Side-chain recognition between a minibinder and a HepT-like protein

The target was a bacterial HepT-like domain-containing protein, or possibly one domain of it. Its site was largely helical, with aliphatic and aromatic side chains alongside several lysines and arginines.

Target sequence: MKKERLSFLLGYILSQEEEVKKIYREIQNINPEMKEKTIYLAYNLHNLYNASFFHKEILKRMSIEIPGIRPKVLSKESFIILNELRGFRYIFRHAYNYEIIPEKVNMLKEKITKNWSIVEEDLNNFKNWLKENLR

Starting minibinder, 76 residues: ESEFARAFRELLREAKATAERYNFDPDEEEDEKDDGDDDEVDVDELFAGNDPALKRRRRKLMRYLLFQLFAEEPDQ

Modelled complex:
Amino acid sequence: MKKERLSFLLGYILSQEEEVKKIYREIQNINPEMKEKTIYLAYNLHNLYNASFFHKEILKRMSIEIPGIRPKVLSKESFIILNELRGFRYIFRHAYNYEIIPEKVNMLKEKITKNWSIVEEDLNNFKNWLKENLR
Amino acid sequence: ESEFARAFRELLREAKATAERYNFDPDEEEDEKDDGDDDEVDVDELFAGNDPALKRRRRKLMRYLLFQLFAEEPDQ
């Protein structure tokens, strides 16, 4: 395994984590009772996924451990949450003629906020794995 | 060219070979496709830039490296 690959990945993940945290704080601060903020909330949920380094094929593989070859990074709970963000990102990108439904946007916000600590823990474990394999 | 840039290009070449083997498209989920020539990328500028096009290109190229890390399948 080339340590340079792990070093580039760790540096990138640390950089993207700062951007992700900024977006997540913005999402937490949006009052769900302010319906005029629905599009702004949808935009931030879309950006939360885009600021990440995820991709459907990467998410799938990160959920499966192959001992000695690849680590399991994502719990089932994290995979579900990130996949729902990915699905919403697709809907948002194609929302030219689609209706953005405030209740569905708020339901996604609630689910993300309730479960984001699980995602953060899984990503911290991955960062630690990268650091240990750089020693 | 710096050693940093040379190391990245070598890793990227290997990661793209893996991506081709598995038909992985790092741009598939992007809002705008990156049309840049990866062989002519200024690696130092790539990691220093803040504009949206550089961010998309950086994300694309890092997805190659990340996919390679998770692409290995067990023999059999």

The binder's third helix lay against target Leu9, Tyr12, Phe53, Ile58, Phe126 and Trp129. Its first helix covered target Phe8, and an acidic loop faced target Arg86, Arg89 and Arg93.

All structures, gains, losses and ties were computed, not measured. Each mutant was compared with the template, the best design up to that point, and only improvements were carried forward. Substitutions and numbered positions refer to the binder.

1. The R59K/L69F mutant, modelled with the target, was seemingly a stronger binder and became the template. The ring at position 69 kept leucine's contacts with target Leu6, Leu9, Phe126 and Trp129 and added Arg5 and Arg70. Binder Lys59 hydrogen-bonded to the backbone of target Asn50, a residue the arginine had only grazed.

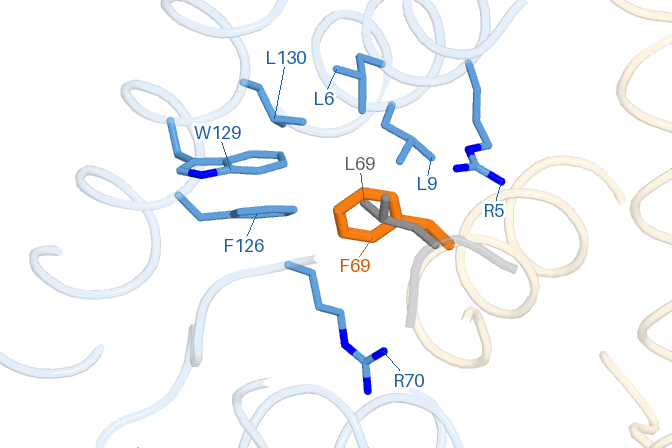
L69F beside target Leu6, Leu9, Phe126 and Trp129, with the old side chain gray, the new one orange and target residues blue. Here and below, any dashes link polar atoms that lie close in one sampled model; a bond that most other predictions lack is treated as absent in the text.

2. Incorporating M62V and L66I reduced predicted affinity. Binder Ile66 kept leucine's partners and added target Ile58, but Val62 touched only target Tyr12, giving up Phe8 and Leu9. Valine probably lacked methionine's reach, and both β-branched residues may have suited the helix less well.

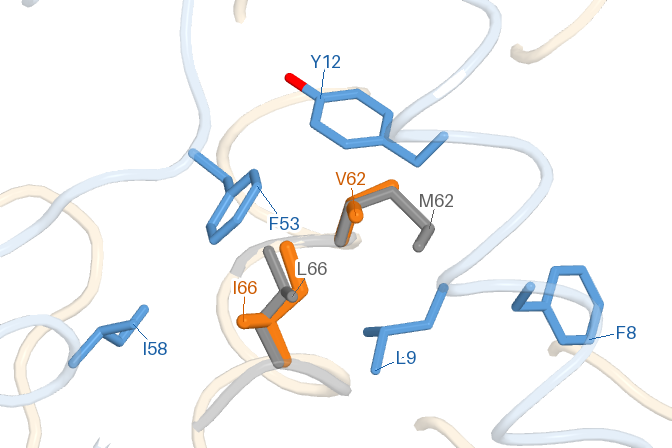
M62V and L66I with target Phe8, Leu9, Tyr12, Phe53 and Ile58.

3. E29D left modelled binding about where it was. The shorter side chain lost a salt bridge to target Arg86 and hydrogen bonds to Tyr49 and the Lys56 backbone, suggesting that these loop contacts contributed little net stability.

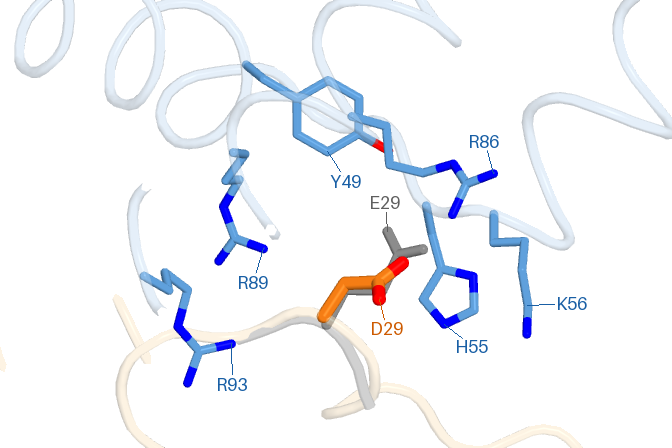
E29D with target Tyr49, Lys56, Arg86 and Arg89.

4. Computed affinity following the reversion F69L turned out lower. Leucine still met target Leu6, Leu9, Phe126 and Trp129 and picked up Met1, but lost Arg5 and Arg70. This isolated the benefit of phenylalanine, which presumably filled the hydrophobic pocket more completely.

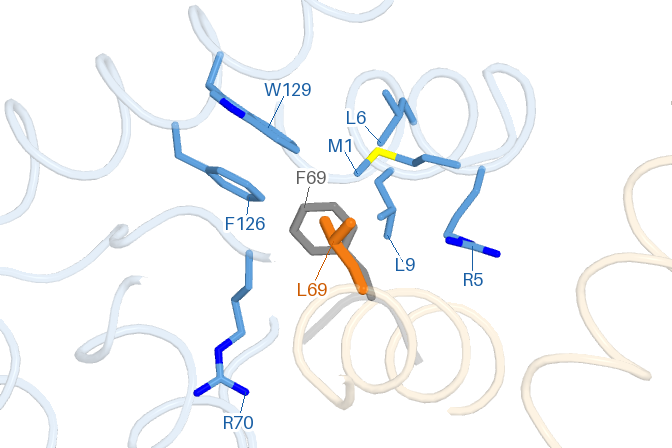
F69L with target Arg5, Arg70, Phe126 and Trp129.

5. The L66F mutant appeared a stronger binder in the model and became the template. The ring retained target Leu9, Tyr12 and Phe53 and also reached Ile13, while binder Arg63 settled against target Phe53 and Ile58. Greater burial of nonpolar surface was the likely reason.

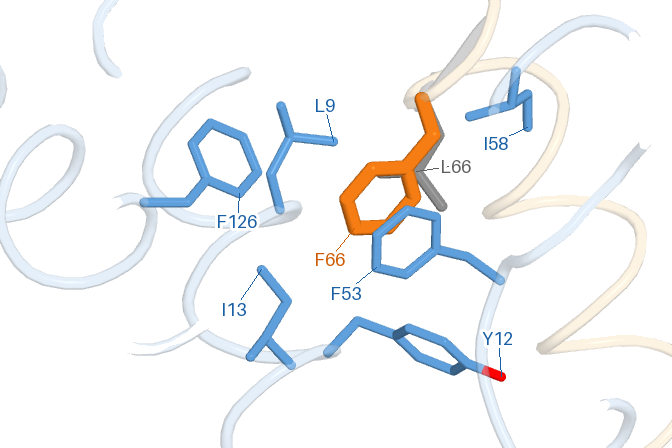
L66F with target Leu9, Tyr12, Ile13 and Phe53.

6. Introducing L65R, F66I and F69M sharply reduced predicted affinity. The binder could not be placed reliably, so no new contacts could be assigned. Removing two rings while setting a charge beside target Phe8 plausibly undermined the hydrophobic interface.

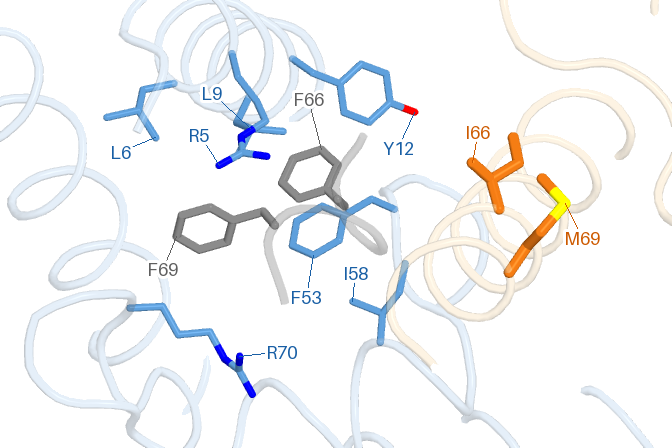
F66I and F69M, laid onto the earlier design's pose, with target Leu6, Leu9, Tyr12 and Phe53.

7. L11I with F66R pushed computed binding far downward, and the model gave no dependable arrangement. Binder Leu11 had rested on target Glu4, Arg5 and Phe8. The likelier difficulty was position 66, where arginine would bring a charge among target Leu9, Ile13 and Phe53.

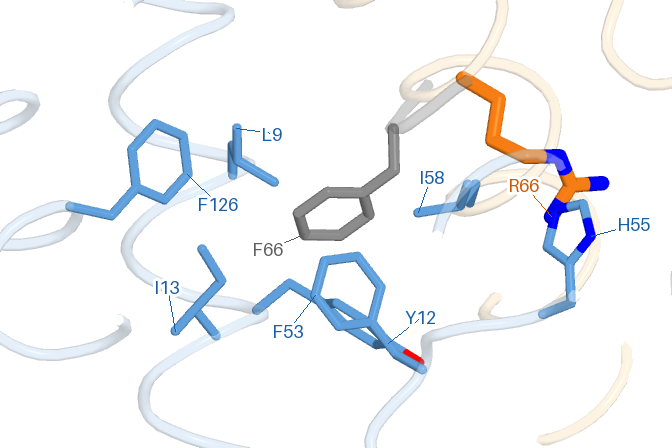
F66R with target Leu9, Tyr12, Ile13 and Phe53.

8. Predicted affinity following E29D, now on the Phe66 template, was essentially unchanged. Aspartate kept the salt bridge to target Arg89 but not that to Arg86, and binder Asp31 lost its pairing with target Arg93. Competition from water may have made individual ion pairs worth little.

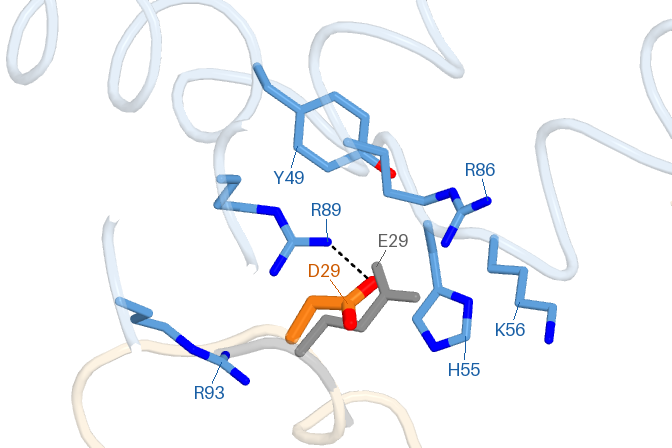
E29D with target Arg86, Arg89 and Arg93.

9. Modelled in the complex, the F4T/E29D mutant seemed no different as a binder. Threonine still touched target Phe8, suggesting that position 4 needed no ring. The acid at position 29 paired with target Arg93 in place of Arg86 and Arg89.

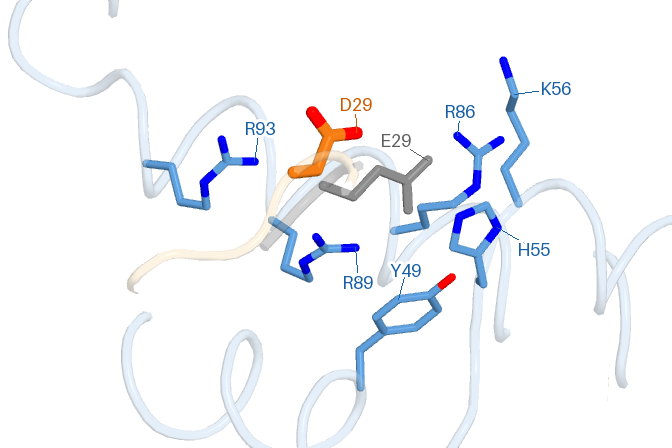
E29D beside target His55, Arg86, Arg89 and Arg93.

10. Incorporating E10D, Y22R and F67V lowered expected affinity. Binder Phe67 had spanned target Glu57, Ile58 and Arg61, whereas valine reached only Ile58. Position 10 lost its salt bridge to target Lys2, and binder Arg22 brought positive charge near target Arg61. Both reduced packing and repulsion could have contributed.

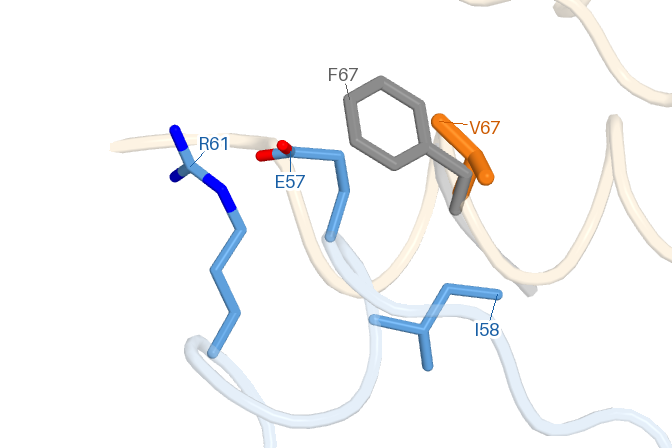
F67V with target Glu57, Ile58 and Arg61.

11. Together, K59E, M62F and F66V drove modelled binding steeply downward. Position 59 lost its hydrogen bond to target Asn50 and placed an acid near target Glu19. Binder Phe62 missed target Leu9, and binder Val66 gave up target Ile13 and Phe53 while gaining Ile58. Poorer filling probably compounded the charge mismatch.

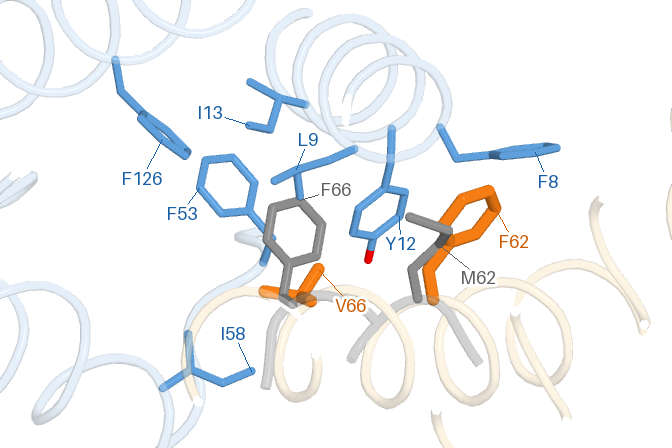
M62F and F66V with target Phe8, Leu9, Ile13 and Phe53.

12. Computed affinity after D31I and R63Y turned out much the same. Isoleucine traded a salt bridge with target Arg93 for added packing on His46. Tyrosine preserved arginine's contacts with target Phe53, His55 and Ile58 without its hydrogen bond to the Phe54 backbone. Packing may have offset the polar losses.

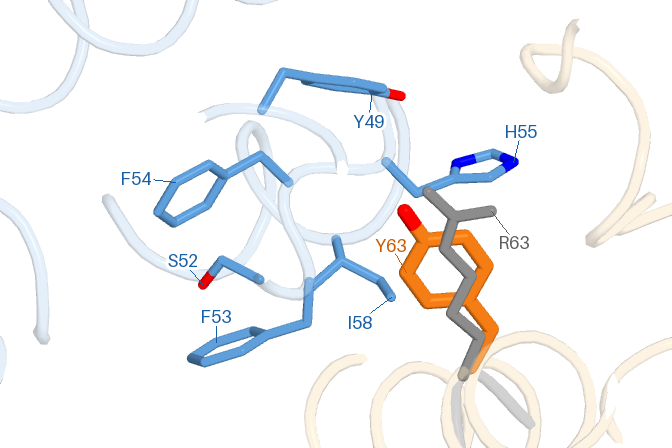
R63Y with target Phe53, Phe54, His55 and Ile58.

13. The F4T/E10A/E29D mutant was predicted to bind about as well as the template. Binder Thr4 stayed on target Phe8, and binder Asp29 paired with target Arg89. Alanine removed the salt bridge from position 10 to target Lys2, which therefore seemed dispensable and an unlikely cause of the decline in mutant 10.

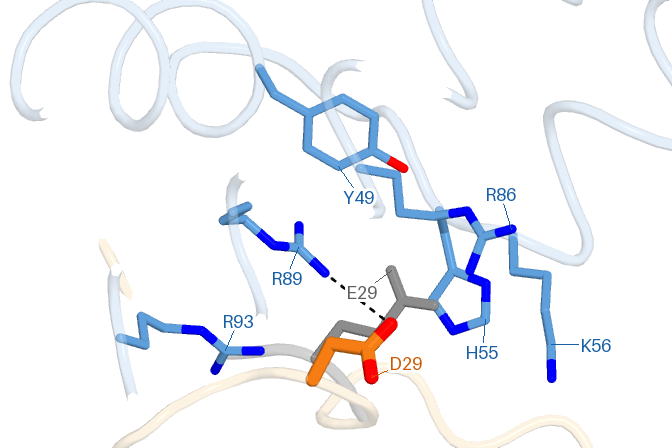
E29D near target Tyr49, Arg89 and Arg93.

14. Introducing R58A and M62Y reduced computed affinity. Alanine gave up arginine's contact with target Tyr12, while tyrosine held target Phe8 and Tyr12 but lost Leu9. Valine and phenylalanine at position 62 had also lost that contact, suggesting that flexible methionine fitted where branched or rigid groups could not.

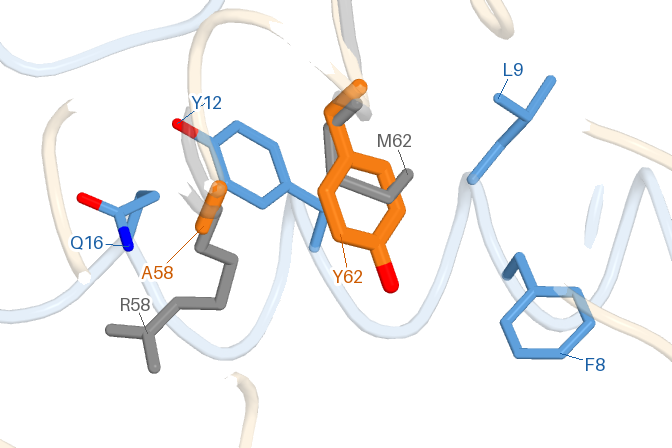
R58A and M62Y with target Phe8, Leu9, Tyr12 and Gln16.

15. E29P with R58F moved predicted binding in neither direction. Phenylalanine maintained the contact with target Tyr12. Proline made no lasting contact, but neighbouring binder Glu28 engaged target Tyr49, His55 and Lys56, perhaps compensating.

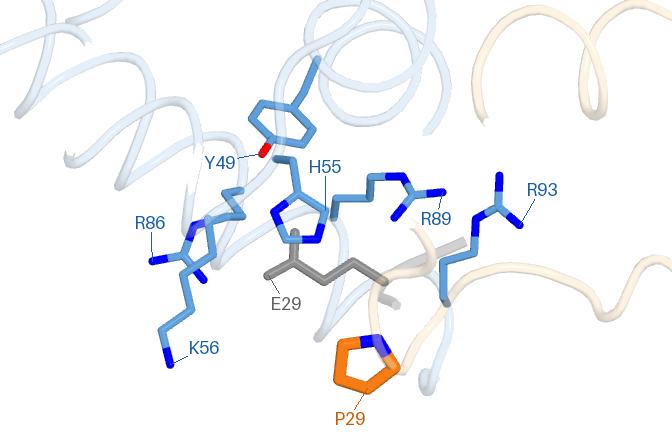
E29P with target Tyr49, His55, Lys56 and Arg86.

16. Expected affinity following R63M and F66D turned out far lower. Aspartate only brushed target Leu9 and Ile58, where the ring had engaged Leu9, Tyr12, Ile13 and Phe53. Methionine kept target Phe53 but lost His55, Ile58 and the Phe54 hydrogen bond. A small carboxylate probably left the nonpolar patch unfilled and was costly to strip of water.

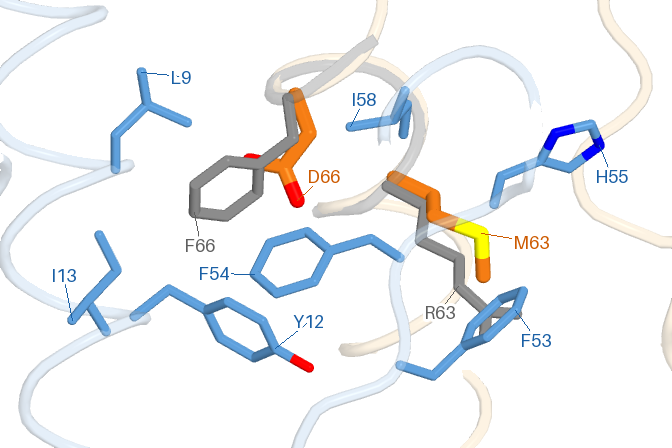
R63M and F66D with target Leu9, Ile13, Phe53 and Ile58.

17. The E29D/D34V/G49S mutant was seemingly a stronger binder when modelled, and became the template. Binder Asp29 kept its salt bridge to target Arg89, lost that to Arg86, and hydrogen-bonded to Tyr49 and the Lys56 backbone. Yet E29D alone had been neutral, and positions 34 and 49 made no persistent target contact before or after, so the contacts did not explain the gain.

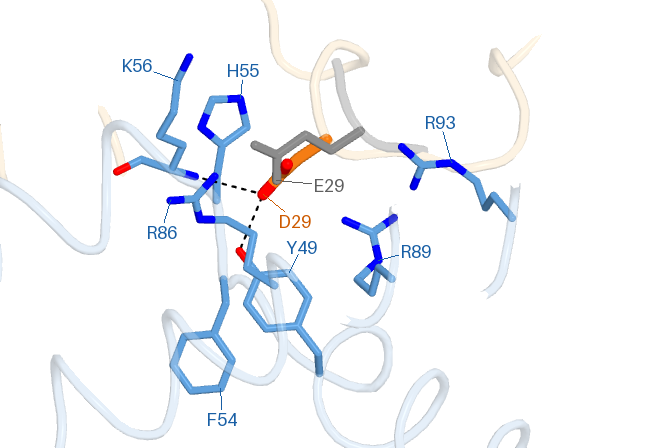
E29D with target Tyr49, His55, Lys56 and Arg89.

18. Incorporating F69R and F70M greatly reduced predicted affinity. Arginine hydrogen-bonded to the backbone of target Ile69, but lost Leu6 and Phe126, among others, and approached the like charge of Arg5. Methionine gave up target Ile58 and Val73. The new polar contacts apparently could not replace aromatic packing.

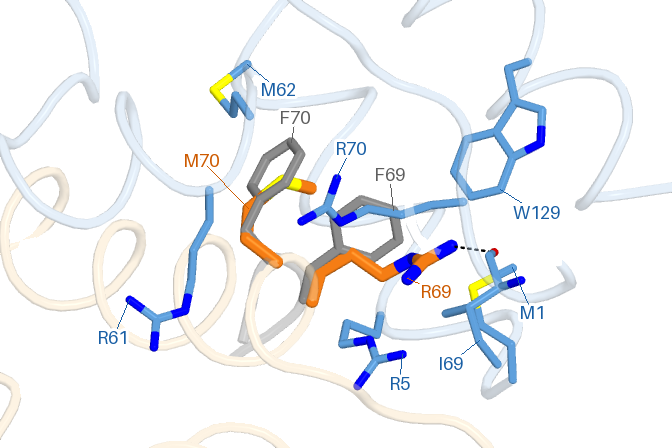
F69R and F70M with target Arg5, Arg61, Ile69, Arg70 and Trp129.

The best design was mutant 17, which carried E29D, D34V, G49S, R59K, L66F and L69F. It was predicted to bind far better than the starting design, and its interface was modelled with confidence.

Final sequence: ESEFARAFRELLREAKATAERYNFDPDEDEDEKVDGDDDEVDVDELFASNDPALKRRRKKLMRYLFFQFFAEEPDQ

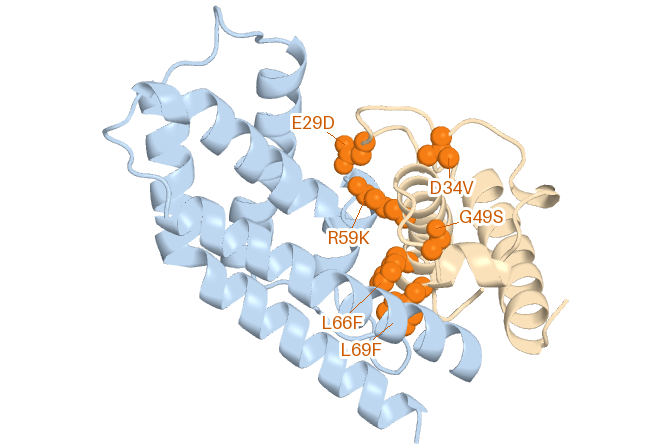
The final complex, with the target pale blue, the binder pale orange and side chains that differ from the start as orange spheres.

Against this target, the predictions favored an aromatic face on the binder's third helix. The clearest preferences, each isolated by a single substitution, were for phenylalanine over leucine at position 66, against target Leu9, Tyr12, Ile13 and Phe53, and at position 69, against target Leu6, Phe126 and Trp129. Combined substitutions gave less direct support for keeping phenylalanine at 67 and 70, methionine at 62, lysine at 59 and a side chain at 58 large enough to reach target Tyr12.

The acidic loop complemented the target's arginines but tolerated changes at positions 29 and 31, as the first helix did at 4 and 10. The predictions disfavored designs with charged residues at 66 or 69, small branched residues at 62, 66 or 67, or like charges beside target Arg5, Glu19 or Arg61.